A tyrosine on a β-strand marks this site on large ribosomal subunit protein uL24 from Vallotia, a surface it shares with a proline, two methionines and several lysines. The binder is an 87-residue minibinder. Every structure and binding outcome described here is computed, not measured.

Target sequence: MNKIRKGDEIIVISGKDKGKHGAVLTISGNYVMVEGINCVKKHCKPNPIKNATGGIVSKLMPLHISNVSLSDSNGRATRVGTKVKNGKKVRFLKTTSAILSA

Starting binder sequence: GHRYLTYEEYDLMILKIFNAADRFVRNGESEETERELREVLEEQMREIRKARDEELREEFIEMLEYMKREFPNERLEEILDEFERRL

Modelled complex:
Amino acid sequence: MNKIRKGDEIIVISGKDKGKHGAVLTISGNYVMVEGINCVKKHCKPNPIKNATGGIVSKLMPLHISNVSLSDSNGRATRVGTKVKNGKKVRFLKTTSAILSA
Amino acid sequence: GHRYLTYEEYDLMILKIFNAADRFVRNGESEETERELREVLEEQMREIRKARDEELREEFIEMLEYMKREFPNERLEEILDEFERRL
Repeated sequence: MNKIRKGDEIIVISGKDKGKHGAVLTISGNYVMVEGINCVKKHCKPNPIKNATGGIVSKLMPLHISNVSLSDSNGRATRVGTKVKNGKKVRFLKTTSAILSA
Repeated sequence: GHRYLTYEEYDLMILKIFNAADRFVRNGESEETERELREVLEEQMREIRKARDEELREEFIEMLEYMKREFPNERLEEILDEFERRL
């Protein structure tokens, strides 16, 4: 499904991170990586060469696209529509009618 | 020289595996989707071994363990366990 694209703002609509917002970092097929969302904790060893001090860090894991929705300017979950504007197909948010990918 | 994966390259590697696992589970664990899943896992193992980065190897193991929880499927778990043992 190509309604969600890299850079879109999304809100998680189901699962443990429900209600959280973030920007799409990477998307492929039915899975997406979203900034700050679906993090797991991992204990990292210190790495002086990389200036890493170690401790517990968060790692991003993929979300299935069925668990997310686009977020409008009011922070609400919304759907993407398509329409023709000036002979071109454009995406828009159904709640606000805002055009995406300007 | 040793080549490091970018964050985007690593994310795409992970997404390829998740999509292949999803297709395998959703399509009745078919021989074709199992082959596709194994090919992607083999490709990722090759890249991880080539990088010779212990942190990247540990992250791959953690991803496989996470997948077993995300996809509670016996056949998939067997395949993922096989690859984890080969690391």

Binder helix 1 lies across target Thr26, Tyr31, Met33 and Pro62, while helix 3 reaches target Asn38, Lys42, Lys59 and Met61. Each trial is compared with the parent sequence, meaning the best design so far.

Trial 1 makes the swap E59D in helix 3, where Glu59 rests against target Lys59 and forms a salt bridge with it. Engineered into the parent sequence, E59D is predicted to leave binding about the same. Asp59 loses the packing but pairs with both Lys42 and Lys59 of the target, apparently an even trade. The swap is not kept.

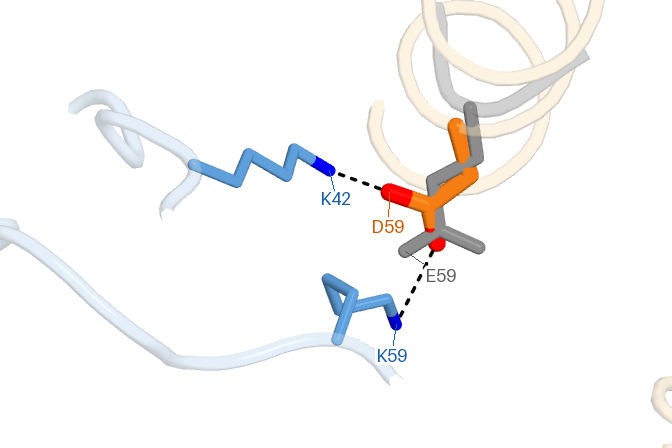
E59D beside target Lys42 and Lys59, with the old side chain gray, the new one orange and target residues blue. Dashes in these pictures mark polar contacts in a single prediction; the text follows the consensus of the predictions, so the two can differ.

Trial 2 is L15F in helix 1, where Leu15 nestles among target Thr26, Ile27, Ser28, Tyr31, Met33 and Pro62. Computationally, this binder binds less favorably than the parent sequence. Phe15 keeps those partners and adds target Val32, but binder Leu12, Asn19 and Glu59 lose packing, suggesting that the bulkier ring displaces other parts of the interface.

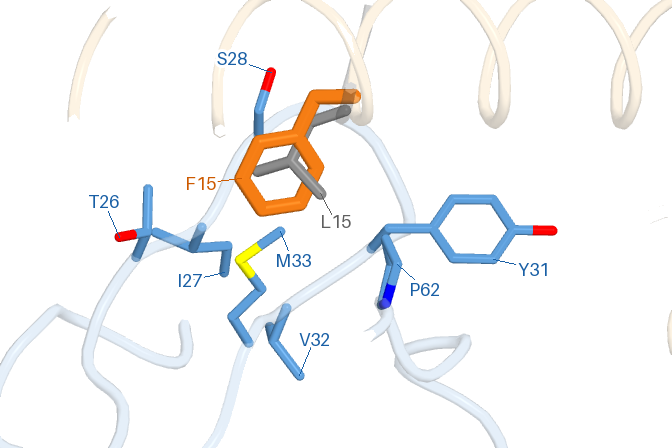
L15F among target Thr26, Tyr31, Val32, Met33 and Pro62.

Trial 3, F18L, replaces a helix 1 ring that lies against target Tyr31 and Pro62. Carrying F18L, the binder forms a weaker predicted interaction than the parent sequence. No reliable pose emerges; leucine may lack the flat face that suits tyrosine and proline rings.

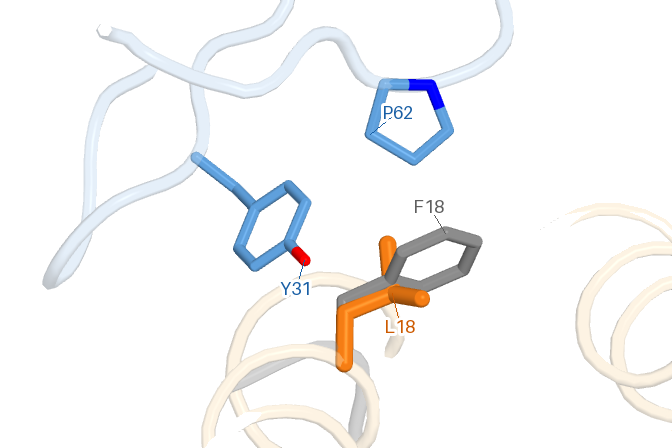
F18L beside target Tyr31 and Pro62.

Trial 4 combines Y7E+D22E+Y66F. In helix 1, Tyr7 has no stable target contact and Asp22 touches target Tyr31; in helix 3, Tyr66 hydrogen-bonds to target Asn38 and leans on Met61. Together, the swaps greatly tighten predicted binding, and all three enter the parent sequence. Glu22 hydrogen-bonds to target Asn30, Tyr31 and His64, Phe66 sits against target Asn38, Val40 and Met61, and Glu7 stays unengaged. Glutamate's longer reach is a plausible cause, though this trial isolates no single swap.

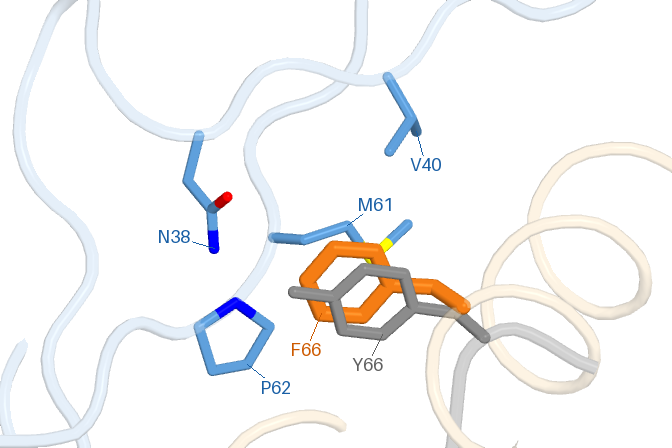
Y66F near target Asn38, Val40, Met61 and Pro62.

Trial 5 is F18L+E22R+E59V, changing the ring on target Tyr31 and Pro62, the glutamate bonded to target Asn30, Tyr31 and His64, and the acid now paired with target Lys42. In the computation, the variant binds far less favorably than the parent sequence. It cannot be placed with confidence. Losing two acids against a lysine-rich target probably compounds the cost of F18L.

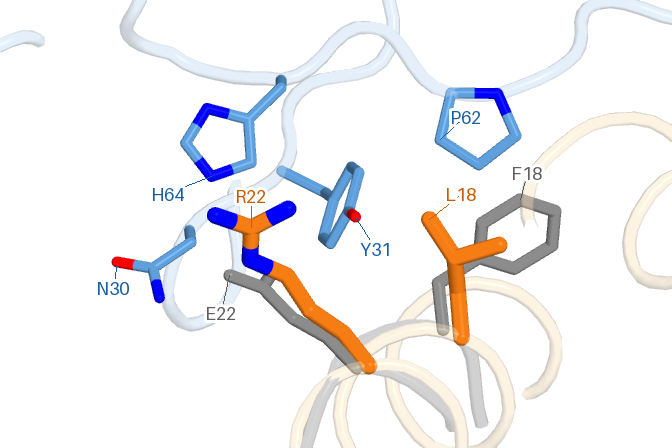
E22R and F18L with target Asn30, Tyr31, Pro62 and His64.

Trial 6 tests D11Y+F18I+R69M. Binder Asp11 touches target Met33 and pairs with Lys59, Phe18 meets target Tyr31 and Pro62, and Arg69 grazes target Val40. The modelled interaction is weaker than that of the parent sequence. Tyr11 trades its salt bridge for packing against target Thr26, Met33 and Leu60, Ile18 keeps the ring's partners, and Met69 finds none. Lost charge pairing and lost aromatic surface could both contribute.

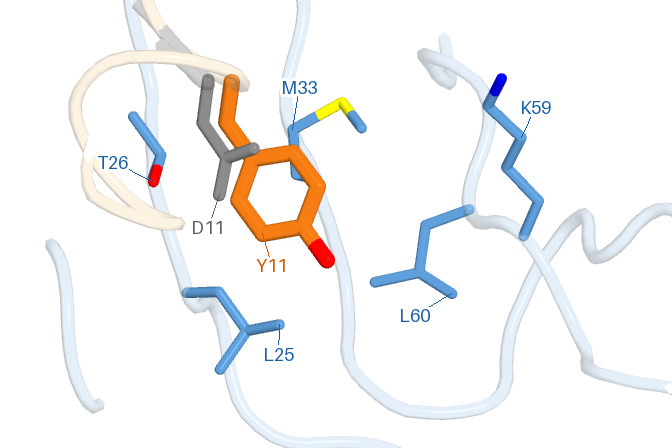
D11Y near target Thr26, Met33, Lys59 and Leu60.

Trial 7, M67A, trims a helix 3 methionine that makes no lasting target contact. The swap loosens predicted binding. Ala67 is equally uninvolved, yet salt bridges to target Lys42 and Lys59 disappear while one forms to Lys50. Met67 may help hold the binder's helices in position.

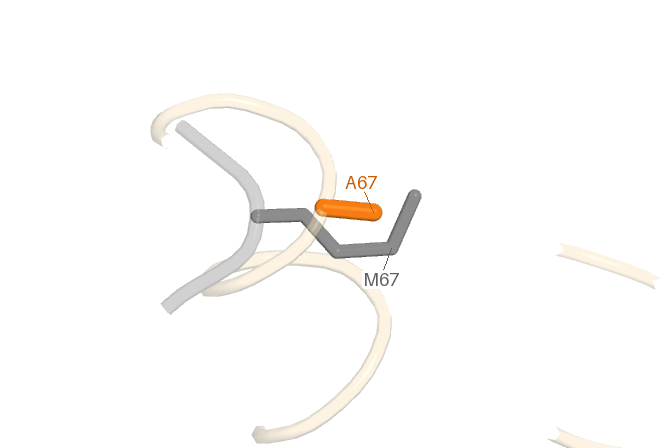
M67A, with no target residue close enough to draw.

Trial 8 is F18M, at the ring facing target Tyr31 and Pro62. Computationally, it binds unfavorably compared with the parent sequence. Met18 reaches both residues, but binder Ile14 loses target Pro62 amid other shifts. A flexible chain seems a poor substitute for the rigid ring.

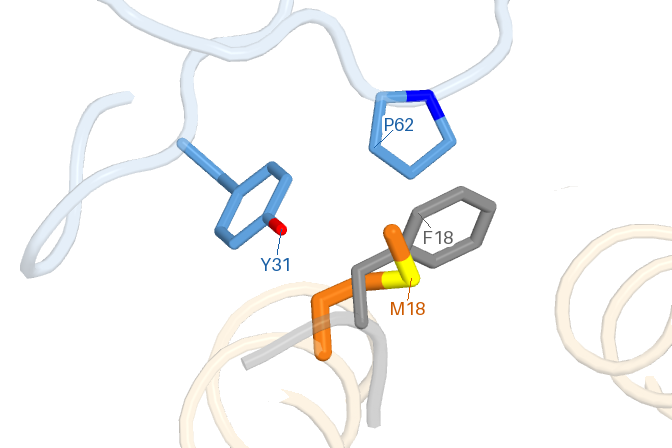
F18M beside target Tyr31 and Pro62.

Trial 9, M63F, alters a helix 3 residue resting on target Met61. With Phe63, the predicted interaction is far weaker than that of the parent sequence. The ring meets target Pro62 instead, and binder Asp11 loses its salt bridge, perhaps because the extra bulk changes how the helices sit.

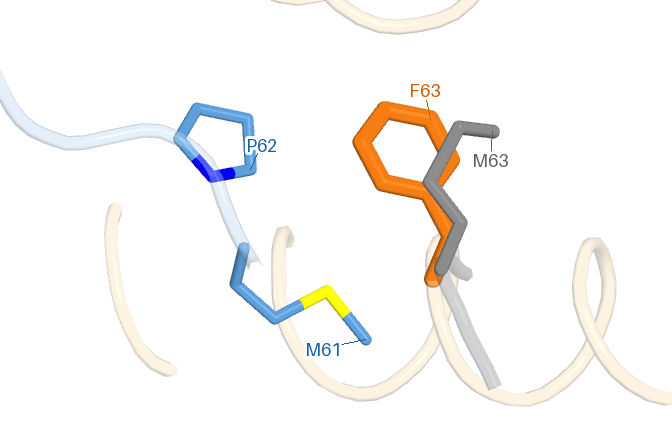
M63F near target Met61 and Pro62.

Trial 10 makes L15K, at the leucine enclosed by target Thr26 to Ser28, Tyr31, Met33 and Pro62. Built into the parent sequence, it is predicted to loosen binding sharply. There is no dependable pose, but burying a charge in this largely nonpolar patch is probably costly.

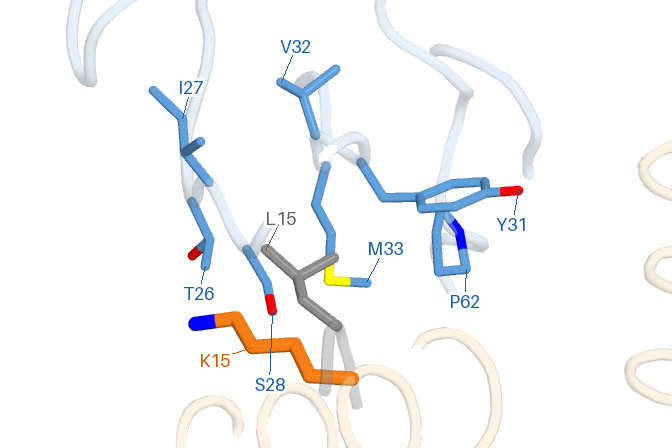
L15K among target Thr26, Ile27, Tyr31, Met33 and Pro62.

Trial 11 is L15F+F18D+F71D. Binder Leu15 and Phe18 share target Tyr31 and Pro62, and loop residue Phe71 brushes that tyrosine. Computed binding is far less favorable than for the parent sequence. The pose is uncertain; a likely reason is that an already unfavorable L15F comes with two acids in place of nonpolar rings.

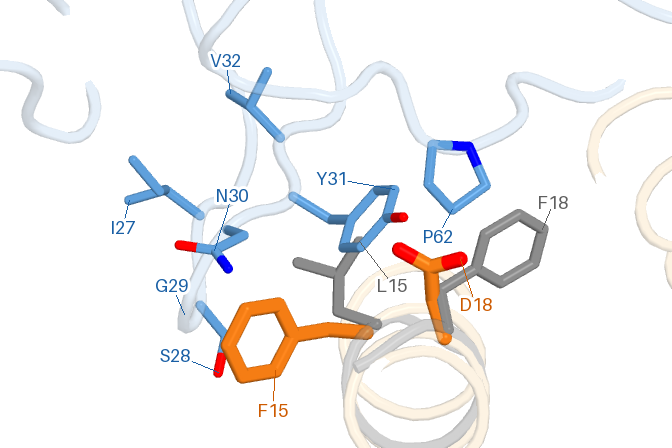
L15F and F18D laid onto the earlier design's pose, near target Ser28, Tyr31 and Pro62.

Trial 12 brings F18Y+N19S+M63Q. Phe18 contacts target Tyr31 and Pro62, Asn19 hydrogen-bonds to the target backbone at Ser28 and Asn30, and Met63 touches target Met61. This binder forms a much weaker modelled interaction than the parent sequence. Tyr18 keeps its partners and Gln63 bonds to the backbone of target Leu60, but Ser19 scarcely reaches the target and Glu22 loses its bond to target Tyr31. The missing hydrogen bonds may matter, though the swaps' effects are entangled.

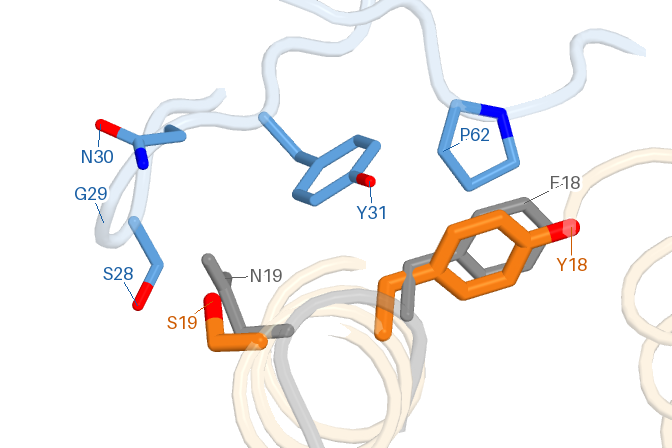
N19S and F18Y with target Ser28, Gly29, Asn30, Tyr31 and Pro62.

Trial 13 tests D11E+F18Y+E54L, changing the aspartate at target Met33 and Lys59, the ring at target Tyr31 and Pro62, and a helix 3 glutamate that skims target Lys45. The combination loosens predicted binding. Glu11 hydrogen-bonds to target Thr26 instead of pairing with Lys59, Tyr18 keeps the ring's contacts, and Leu54 has no steady partner. The lost salt bridge or the added hydroxyl may be responsible.

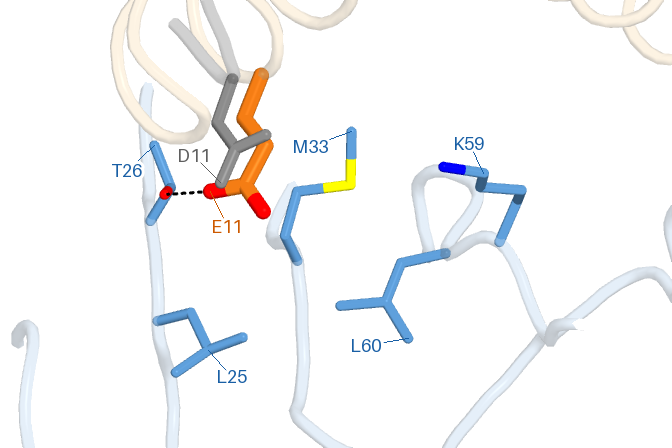
D11E near target Thr26, Met33 and Lys59.

Trial 14 is E62M in helix 3, where Glu62 lies against target Lys42. Computationally, the binder carrying E62M binds more favorably than the parent sequence, and the swap is carried forward. Met62 spreads over target Val40, Lys41, Lys42, Val57 and Ser58, while binder Glu58 takes over the Lys42 salt bridge from Glu59. Methionine likely suits the valines and the aliphatic stems of the lysines, with a nearby acid still balancing the charge.

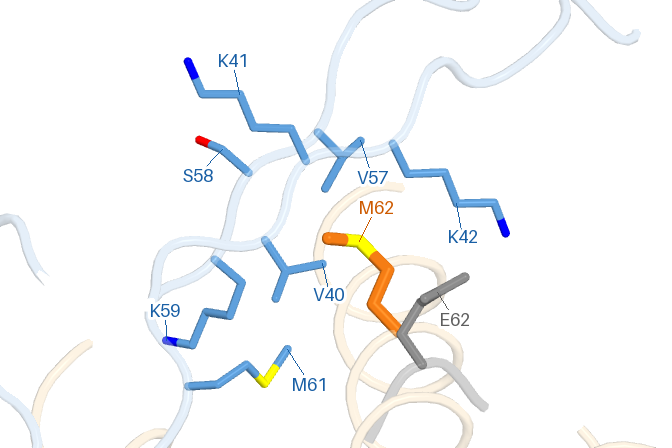
E62M with target Val40, Lys41, Lys42, Val57 and Ser58.

Trial 15, E8M, replaces a helix 1 glutamate paired with target Lys6. The predicted interaction roughly matches that of the parent sequence, which keeps Glu8. Met8 only grazes target Lys6 and Thr26, so this salt bridge appears to contribute little.

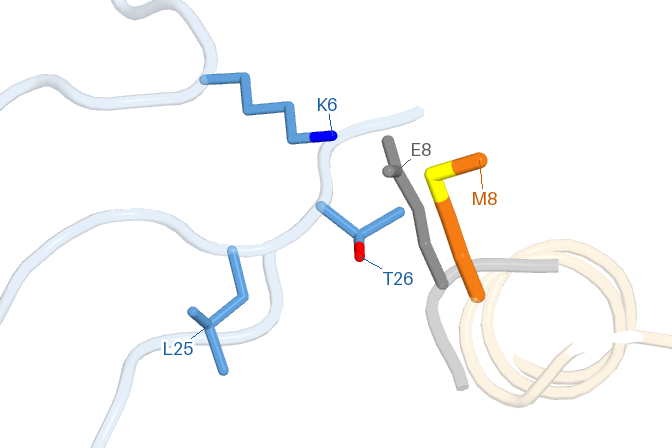
E8M near target Lys6, Leu25 and Thr26.

Trial 16 makes F18Y alone, at the ring against target Tyr31 and Pro62. In the parent sequence, this swap greatly loosens predicted binding. Tyr18 touches the same residues, and although binder Glu58 loses packing elsewhere, the contacts do not explain so large a drop. The hydroxyl may be hard to accommodate without a bonding partner.

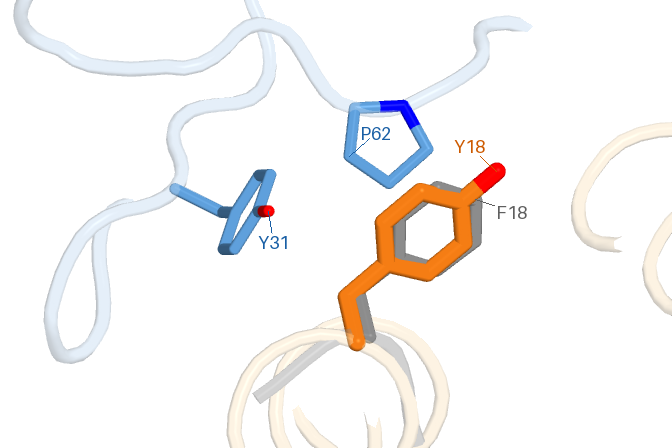
F18Y beside target Tyr31 and Pro62.

Trial 17, F66Y, restores the starting residue where Phe66 meets target Asn38, Val40 and Met61. Computed binding is comparable to that of the parent sequence, and Phe66 stays. Tyr66 hydrogen-bonds to target Asn38 and retains the other two contacts, so either ring seems to fit. This hints that the gain in trial 4 comes mainly from its other swaps.

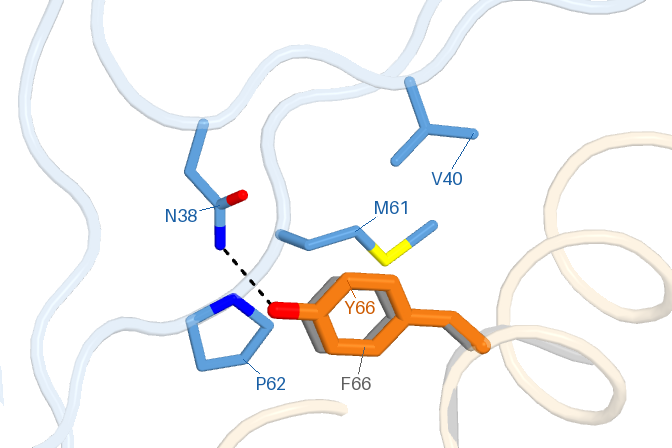
F66Y near target Asn38, Val40, Met61 and Pro62.

Trial 18 combines D11A+F18Y+I61S. Asp11 engages target Met33 and Lys59, Phe18 lies on target Tyr31 and Pro62, and binder Ile61 just reaches target Lys42. The modelled interaction is weaker than that of the parent sequence. Ala11 touches only target Thr26, while Tyr18 and Ser61 keep their predecessors' contacts. F18Y, unfavorable alone, could account for the loss.

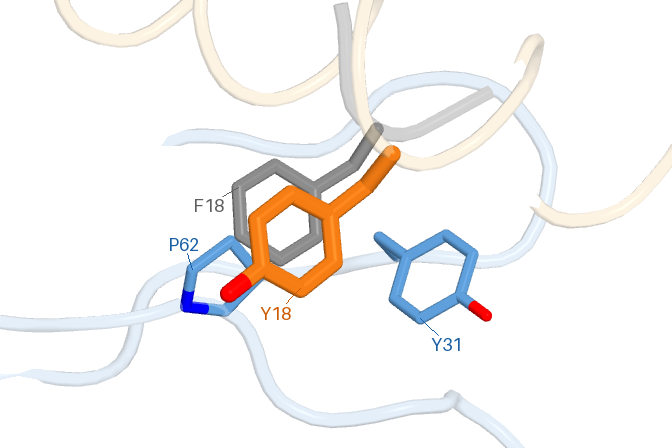
F18Y with target Tyr31 and Pro62.

Trial 19 is L12Y in helix 1, where Leu12 rests on target Thr26. The swap is predicted to preserve binding and is not adopted. Tyr12 also reaches target Ser28, suggesting room for a larger residue but little benefit.

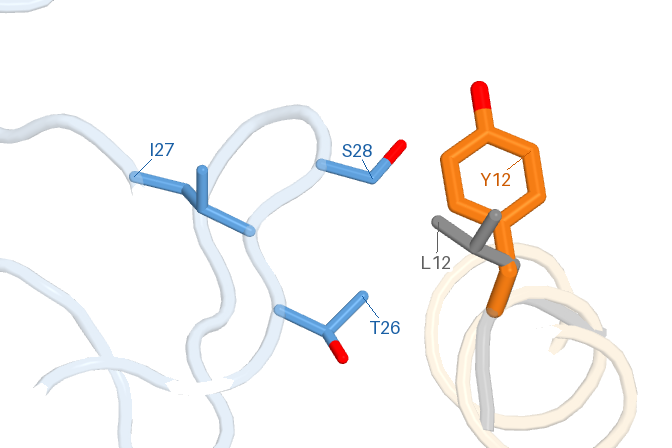
L12Y near target Thr26, Ile27 and Ser28.

The best design overall carries Y7E+D22E+E62M+Y66F. Its interface is confidently modelled, and its predicted binding is far better than that of the starting design.

Final binder sequence: GHRYLTEEEYDLMILKIFNAAERFVRNGESEETERELREVLEEQMREIRKARDEELREEFIMMLEFMKREFPNERLEEILDEFERRL

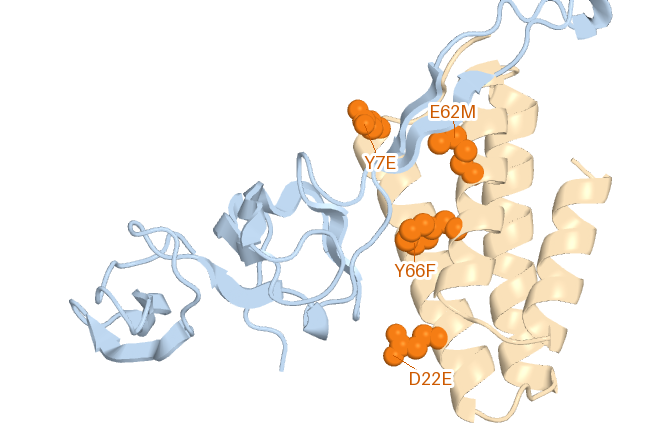
The whole final complex, with the target pale blue, the binder pale orange and side chains that differ from the start as orange spheres.

On binder helix 1, the predictions favor a closely fitted nonpolar pair, Leu15 and Phe18, over target Tyr31 and Pro62. Around it they favor polar residues with suitable reach: Asn19 to the target backbone, Glu22 to target Asn30 and Tyr31, and Asp11 to target Lys59, although these three are tested only in combinations. On helix 3 they favor Met62 across target Val40 and Val57, Met63 against target Met61, phenylalanine or tyrosine at 66, Met67 as likely internal support, and acids near the target's lysines. Binder positions 8, 12 and 59 tolerate the single swaps tried. The predictions argue against a ring or a positive charge at 15, a ring at 63, truncation at 67, and every tested replacement of Phe18, even tyrosine.